Student: The target is nickel-type superoxide dismutase maturation protease: MTGRQQGGGLVPFGVVVVAGPSMRPRLRDGDLVLVRYGARLRPEAVALFRHPRRPELLVLKRAAERRPDGWWMLSDNQGVRSDSREYGPVAEELVLGRVVARLWPRPGRLGRYRPVDLDL

The starting antibody Fv is: VH: EVQLVQSGAEVKKPGASVKVSCKASGYTSDYHPMHWVRQAPGQGLEWIGGIVPLIGKTKYRQKFQGRVTMTADTSTSTVYMELSSLRSEDTAVYYCARYEYEYYDDDDVELKIVWGQGTLVTVSS VL: DVQVTQSPSSLSASVGDRVTITCRSSQSLLDSDGDSSLSWYLHKPGKAPQLLIYEVSTRASGVPDRFSGSGSGTDFTLTISSLQPEDFATYYCMQYYDAIETFGQGTKVEIK

Predicted complex (target, then binder):
Amino acid sequence: MTGRQQGGGLVPFGVVVVAGPSMRPRLRDGDLVLVRYGARLRPEAVALFRHPRRPELLVLKRAAERRPDGWWMLSDNQGVRSDSREYGPVAEELVLGRVVARLWPRPGRLGRYRPVDLDL
Amino acid sequence: EVQLVQSGAEVKKPGASVKVSCKASGYTSDYHPMHWVRQAPGQGLEWIGGIVPLIGKTKYRQKFQGRVTMTADTSTSTVYMELSSLRSEDTAVYYCARYEYEYYDDDDVELKIVWGQGTLVTVSS
Amino acid sequence: DVQVTQSPSSLSASVGDRVTITCRSSQSLLDSDGDSSLSWYLHKPGKAPQLLIYEVSTRASGVPDRFSGSGSGTDFTLTISSLQPEDFATYYCMQYYDAIETFGQGTKVEIK
């Protein structure tokens, strides 16, 4: 477990290196991000989850919408469509955690993202 | 609580190198970035560069590129900054800093920076 | 390199005064999600610097409410709403837009 607690509760943290272009411009290939495992998602959160059809593959996408059968996950990069548009909603049990900060090389929080206006 | 303890003051001649260490007591992870900042006498703060100990990635300000090397020894929770080809204008107090992320509740994570005590490096002929 | 320039270079103030320091960047620090990559630090002689504000307006852990930041793009402001005795120090803005970080030249806040 790679985290530090303040204020009482224990929630494990981990780090993930971003691969590929799907979360540009906010997350770039090679960025190091802090993930809070077990965190609840809400719309606009960036989620870490197992790919529904390739469970060995860990995926980062924006949780656009909660649906009855899972989260509708979208790439931030408009040119990358390998998301729920291809594989459907992501079941809750596949969600591992929520990205809470960029660590490196550009530190920053991701909670200021403007909600995506979706027609889904 | 994490504390950063730096190596002691150094006196060097022009052209030499200096290697300053920064050891984290209570170090809980290797993913927190570690940065180096200096202040020369009568001058403001100057960022030098940083390292992520877990993955060994570094970034340096261009003016120091080629003269600075940052390394980490995760087994001892220590990072190092080596500055070569020293000049008199490199006389400064050198600080290490650890970017530490604290979470406050379930919804947010706050950035905290923990600083070392500083290391005076004097370059004189 | 992106440069940031502070104004004023120094000021004199009394306990209880409202203090405003500005920081101007040589290029926009606005990223694609509308946030700007700017922080503020406090530094006293013989002590390590202290992070006050990051991401323009987010107070660092433990920083009192009297410190606030505002601005966007190229123009940023640190405000101390009611100066306290411990606030006499040199203040620095710092940009971290494109991985490389640069400090402003500093603003020394002195007792009147």

Tutor: All structures and binding changes discussed here are computed predictions, not laboratory measurements.

Student: Numbering each chain sequentially, would you expect heavy-chain Tyr103→Phe with light-chain Asp98→Tyr to loosen the binder's hold?

Tutor: Yes, the predicted hold loosens, so the starting design remains our reference, the best so far. Heavy-chain Phe103 keeps target Phe13 and adds Leu34 and Val100, while light-chain position 98 only grazes target Arg106 either way. These contacts don't explain the decline.

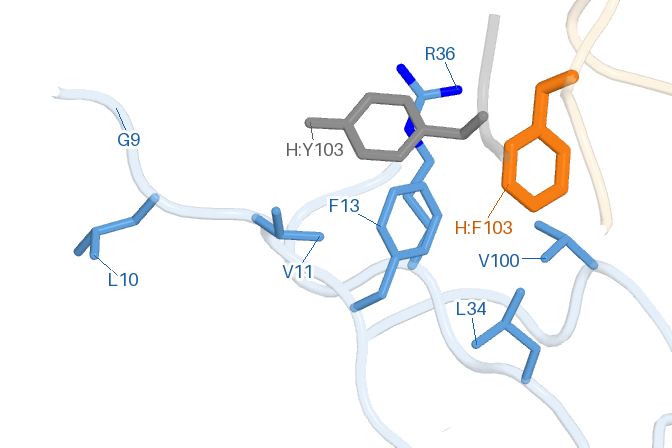
Heavy-chain Tyr103→Phe near target Phe13, Leu34 and Val100, with the old side chain gray, the new orange and target residues blue. Throughout, dashed lines are the polar contacts of just the one model drawn; the discussion ignores those that don't recur across predictions.

Student: In what direction, if any, would heavy-chain Asp106→Glu with light-chain Asp31→Glu move binding?

Tutor: Upward, in the model, making this candidate the reference. Heavy-chain position 106 loses its salt bridge to target Arg36 but keeps its backbone hydrogen bond to Arg98. Light-chain Asp31 only brushes target Arg102, whereas Glu31, in a shifted pose, salt-bridges target Arg106. Its longer reach may help, though neither substitution is tested alone.

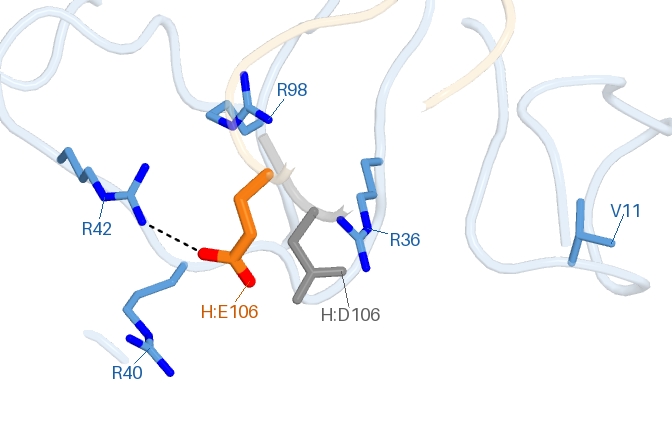
Heavy-chain Asp106→Glu near target Arg36 and Arg98.

Student: Is complex formation favoured or disfavoured by heavy-chain Tyr31→Leu with light-chain Tyr96→Ser?

Tutor: Strongly disfavoured, the prediction says. In CDR-H1, Tyr31 lies against target Gln6, Val15, Leu34 and Leu103; leucine retains only Val15. Light-chain Ser96 also gives up most of tyrosine's contact with target Arg106. Both smaller side chains probably leave surface uncovered.

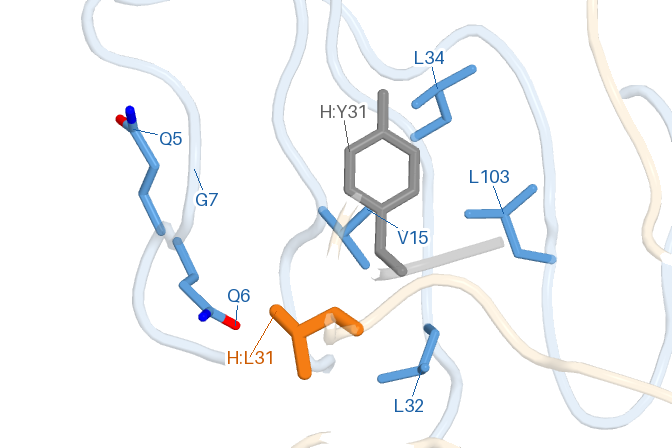
Heavy-chain Tyr31→Leu near target Gln6, Val15, Leu34 and Leu103.

Student: Is the binder improved by heavy-chain Tyr31→Arg and Tyr103→Pro?

Tutor: It appears not; predicted binding worsens. The pose moves, and Arg31 touches target Val15 and hydrogen-bonds to its backbone, but loses tyrosine's other partners. Pro103 loses the packing against target Phe13 and Arg36, and the hydrogen bond to the latter. Either loss could contribute.

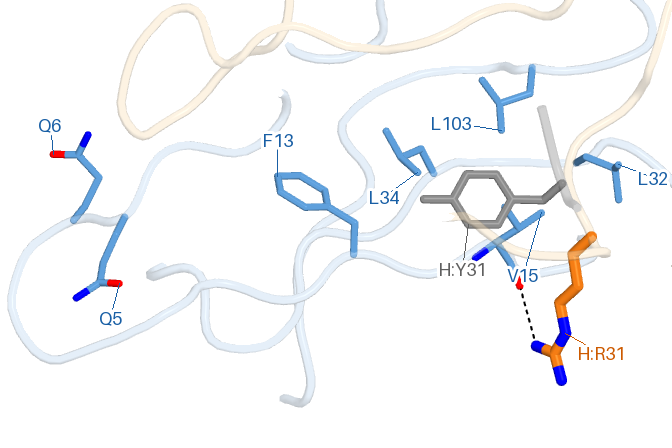
Heavy-chain Tyr31→Arg near target Val15, Leu34 and Leu103.

Student: How would you characterise the impact of heavy-chain Tyr31→Phe with light-chain Ile100→Thr on the bound state?

Tutor: The modelled bound state is greatly destabilised. Phe31 keeps target Val15 and Leu34 but trades Gln6 and Leu103 for Phe13. Light-chain position 100 makes no lasting target contact either way. The missing hydroxyl may matter, or threonine may disturb CDR-L3; the contacts hardly explain so large a drop.

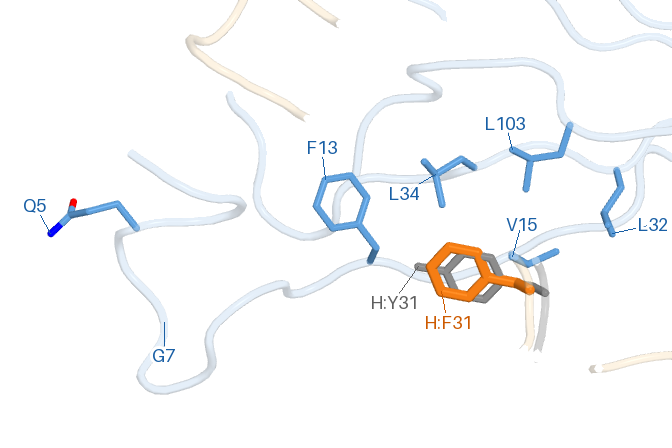
Heavy-chain Tyr31→Phe near target Phe13, Val15 and Leu34.

Student: How would heavy-chain Tyr103→Phe and Ile113→Val change engagement with the target?

Tutor: Predicted engagement is about unchanged, so the reference stays. Phe103 gives up the hydrogen bond to target Arg36 and gains hydrophobic contact with Leu34 and Val100, plausibly an even trade. Heavy-chain position 113 has no steady target partner before or after.

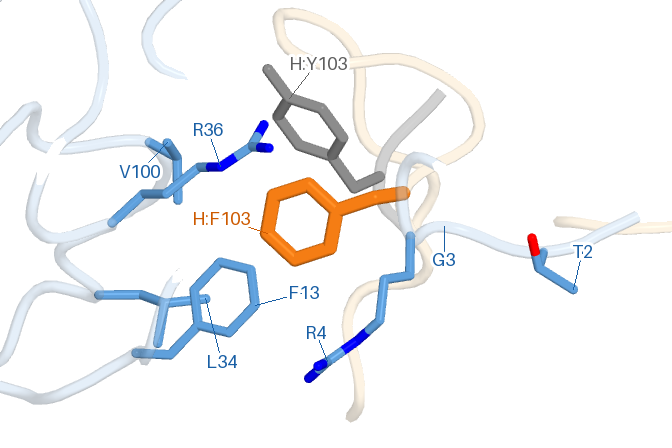
Heavy-chain Tyr103→Phe near target Phe13, Leu34, Arg36 and Val100.

Student: Would you expect heavy-chain Tyr99→Met with light-chain Asp33→Asn to loosen the hold?

Tutor: Yes, the computed hold loosens sharply. Met99 still meets target Pro107, but neutral Asn33 loses aspartate's salt bridges to target Arg102 and Arg106, and the pose changes. This suggests CDR-L1 needs negative charge facing those arginines, although the lost heavy-chain ring may also count.

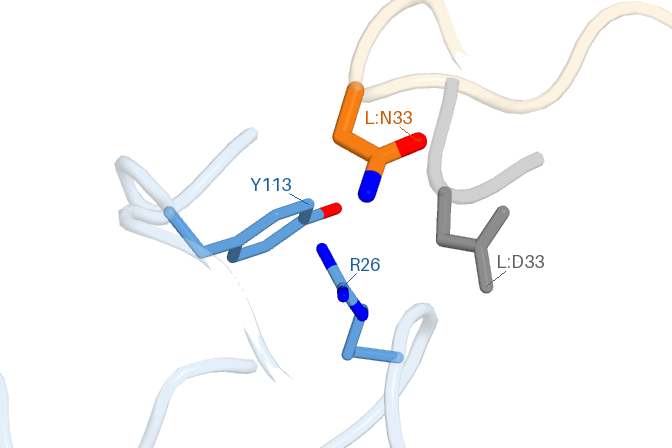
Light-chain Asp33→Asn near target Arg26 and Tyr113, with the old binder laid onto the new pose.

Student: Which way, if any, would heavy-chain Asp108→Glu with light-chain Glu31→Gln move binding?

Tutor: Downward, by prediction. Previously unengaged, heavy-chain position 108 gains a salt bridge to target Arg109, but light-chain Gln31 loses the one to target Arg106. Glutamine has glutamate's length without its charge, so reach alone seems insufficient.

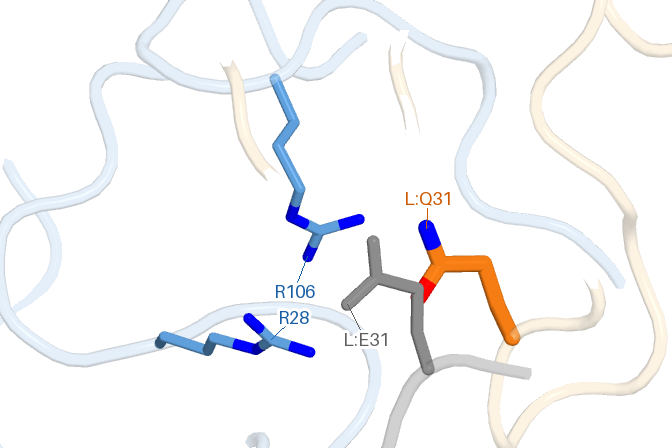
Light-chain Glu31→Gln near target Arg28 and Arg106.

Student: Is complex formation favoured or disfavoured by heavy-chain Tyr101→Phe and Tyr103→Pro?

Tutor: Favoured in the model, and this candidate becomes the reference. Phe101 gives up hydrogen bonds to the target backbone at Arg102 and Gly108, keeps Ala101 and Leu103, and adds Pro107 and Arg109. Pro103 retains only target Phe13, which heavy-chain Val109 also reaches as the pose shifts. CDR-H3 may settle into a better fit, but the same proline also appears in a poorer candidate, so any benefit probably depends on context.

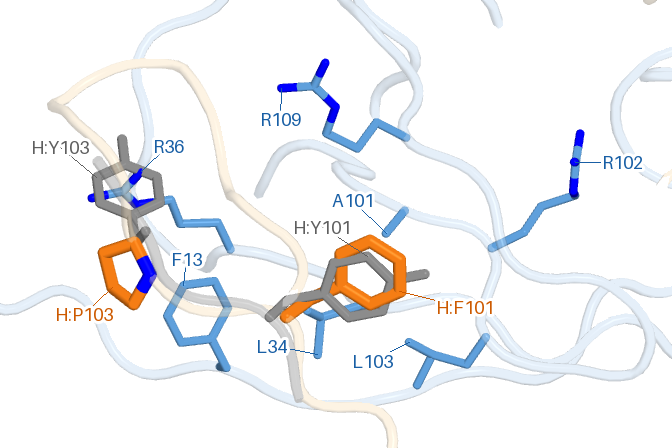
Heavy-chain Tyr101→Phe and Tyr103→Pro near target Phe13, Ala101, Leu103 and Arg109.

Student: Is the binder improved by heavy-chain Phe101→Tyr with light-chain Glu101→Val?

Tutor: It appears not; predicted binding is far worse. Tyrosine regains its bonds to the target backbone but loses packing against Pro107 and Arg109. Light-chain Val101 loses a faint contact with target Pro107. Nonpolar packing may suit this spot better than a hydroxyl, though the light-chain substitution could share the blame.

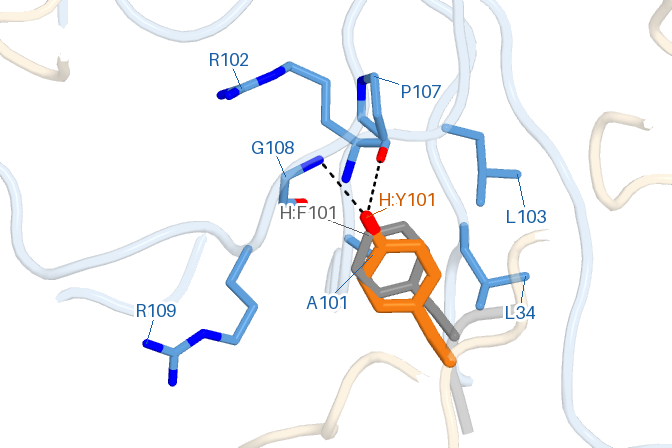
Heavy-chain Phe101→Tyr near target Arg102, Pro107, Gly108 and Arg109.

Student: What impact would heavy-chain Lys59→Trp and Glu106→Gln have on the bound state?

Tutor: It is predicted to be greatly destabilised. In CDR-H2, Trp59 still touches target Trp104 but lacks lysine's hydrogen bond to the Pro105 backbone. Gln106 keeps its backbone bond to target Arg36, yet removes a negative charge near arginines. Either loss might matter, and the pose also moves.

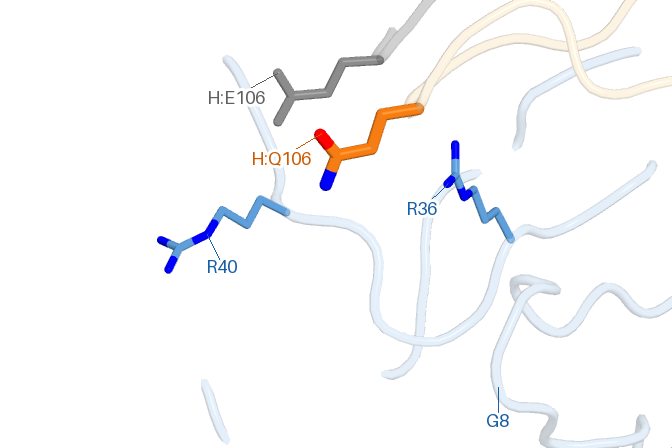
Heavy-chain Glu106→Gln near target Arg36 and Arg40.

Student: How would heavy-chain Tyr31→Leu and Glu106→Thr change engagement?

Tutor: They greatly weaken modelled engagement. Leu31 keeps target Val15 and adds Val17 but loses Leu34 and Leu103. Thr106 loses the backbone bond to target Arg36, while heavy-chain Phe101 and Val109 both release target Arg109, suggesting a wider disturbance of CDR-H3.

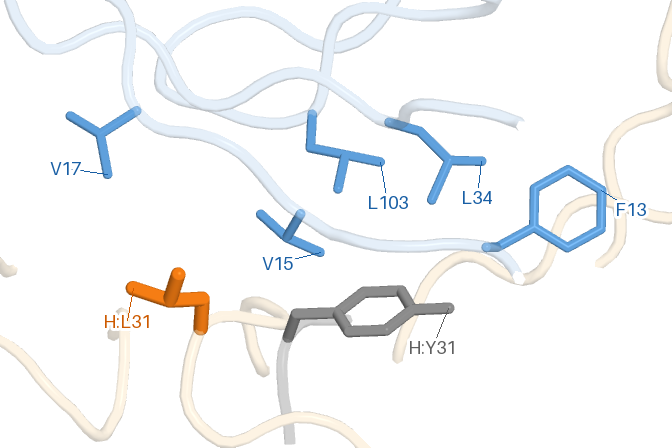
Heavy-chain Tyr31→Leu near target Val15, Val17, Leu34 and Leu103.

Student: Would you expect heavy-chain Pro33→Ile with light-chain Ser32→Trp to loosen the hold?

Tutor: Yes, the predicted hold is far looser. Heavy-chain position 33 still rests against target Leu103 and Trp104, and light-chain position 32 against target Pro25, so the contacts don't explain it. Altered loop shape or extra bulk are possibilities.

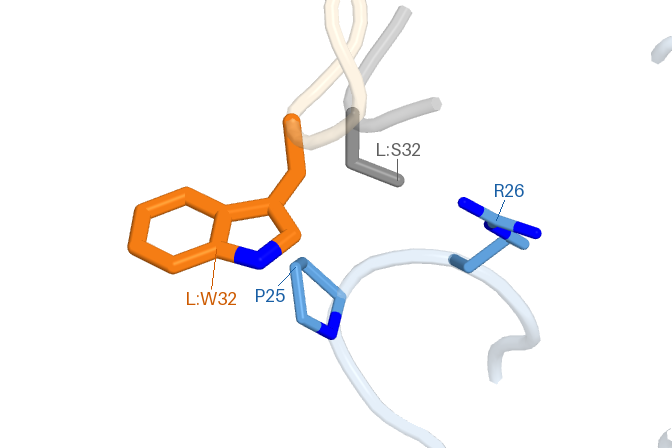
Light-chain Ser32→Trp near target Pro25 and Arg26.

Student: In what direction, if any, would heavy-chain Tyr31→Arg and Leu54→Ile move binding?

Tutor: Steeply downward, as computed. In a shifted pose, Arg31 again bonds to the backbone of target Val15 while losing Leu34 and Leu103, and Ile54 loses leucine's glancing contact with that valine. A flexible, charged side chain seems a poor replacement for a ring on this hydrophobic patch.

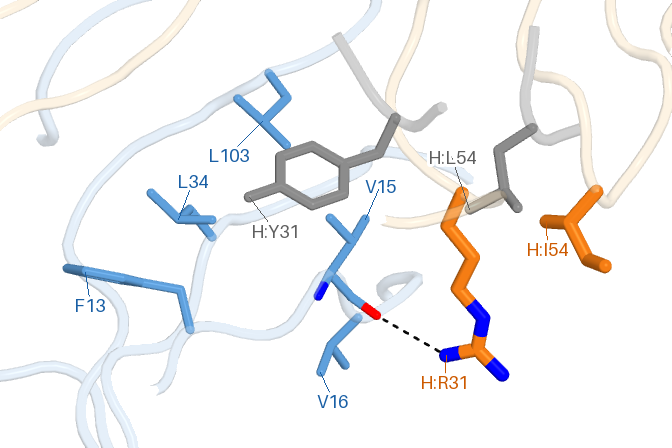
Heavy-chain Tyr31→Arg and Leu54→Ile near target Val15, Leu34 and Leu103.

Student: Which candidate is best overall?

Tutor: The one carrying heavy-chain Tyr101→Phe, Tyr103→Pro and Asp106→Glu with light-chain Asp31→Glu. It has a confidently modelled interface and is predicted to bind far better than the start: VH: EVQLVQSGAEVKKPGASVKVSCKASGYTSDYHPMHWVRQAPGQGLEWIGGIVPLIGKTKYRQKFQGRVTMTADTSTSTVYMELSSLRSEDTAVYYCARYEFEPYDEDDVELKIVWGQGTLVTVSS VL: DVQVTQSPSSLSASVGDRVTITCRSSQSLLESDGDSSLSWYLHKPGKAPQLLIYEVSTRASGVPDRFSGSGSGTDFTLTISSLQPEDFATYYCMQYYDAIETFGQGTKVEIK

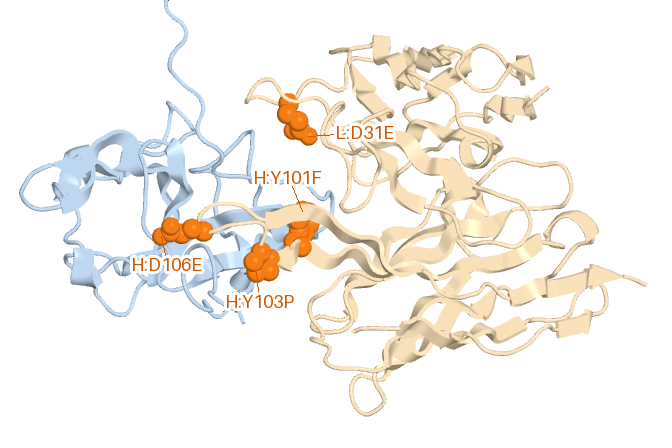
The final complex, with the target pale blue, the binder pale orange and side chains that differ from the start as orange spheres.

Student: What does this target want from a binder?

Tutor: The predictions favour hydrophobic packing on its strands and acids facing its arginines, though paired substitutions leave individual contributions uncertain. In the heavy chain, that means Tyr31 over target Val15, Leu34 and Leu103; Phe101 against target Ala101, Leu103, Pro107 and Arg109; and Pro103 and Val109 on target Phe13. Heavy-chain Pro33, Val52 and Lys59 gather around target Trp104.

For charge, light-chain Glu31 pairs with target Arg26, Arg102 and Arg106, while light-chain Asp33, Asp35 and Glu55 and heavy-chain Asp107 add further arginine salt bridges. The predictions argue against replacing heavy-chain Tyr31, even with phenylalanine, against neutralising light-chain Glu31, light-chain Asp33 or heavy-chain Glu106, and against tryptophan at heavy-chain 59 or light-chain 32.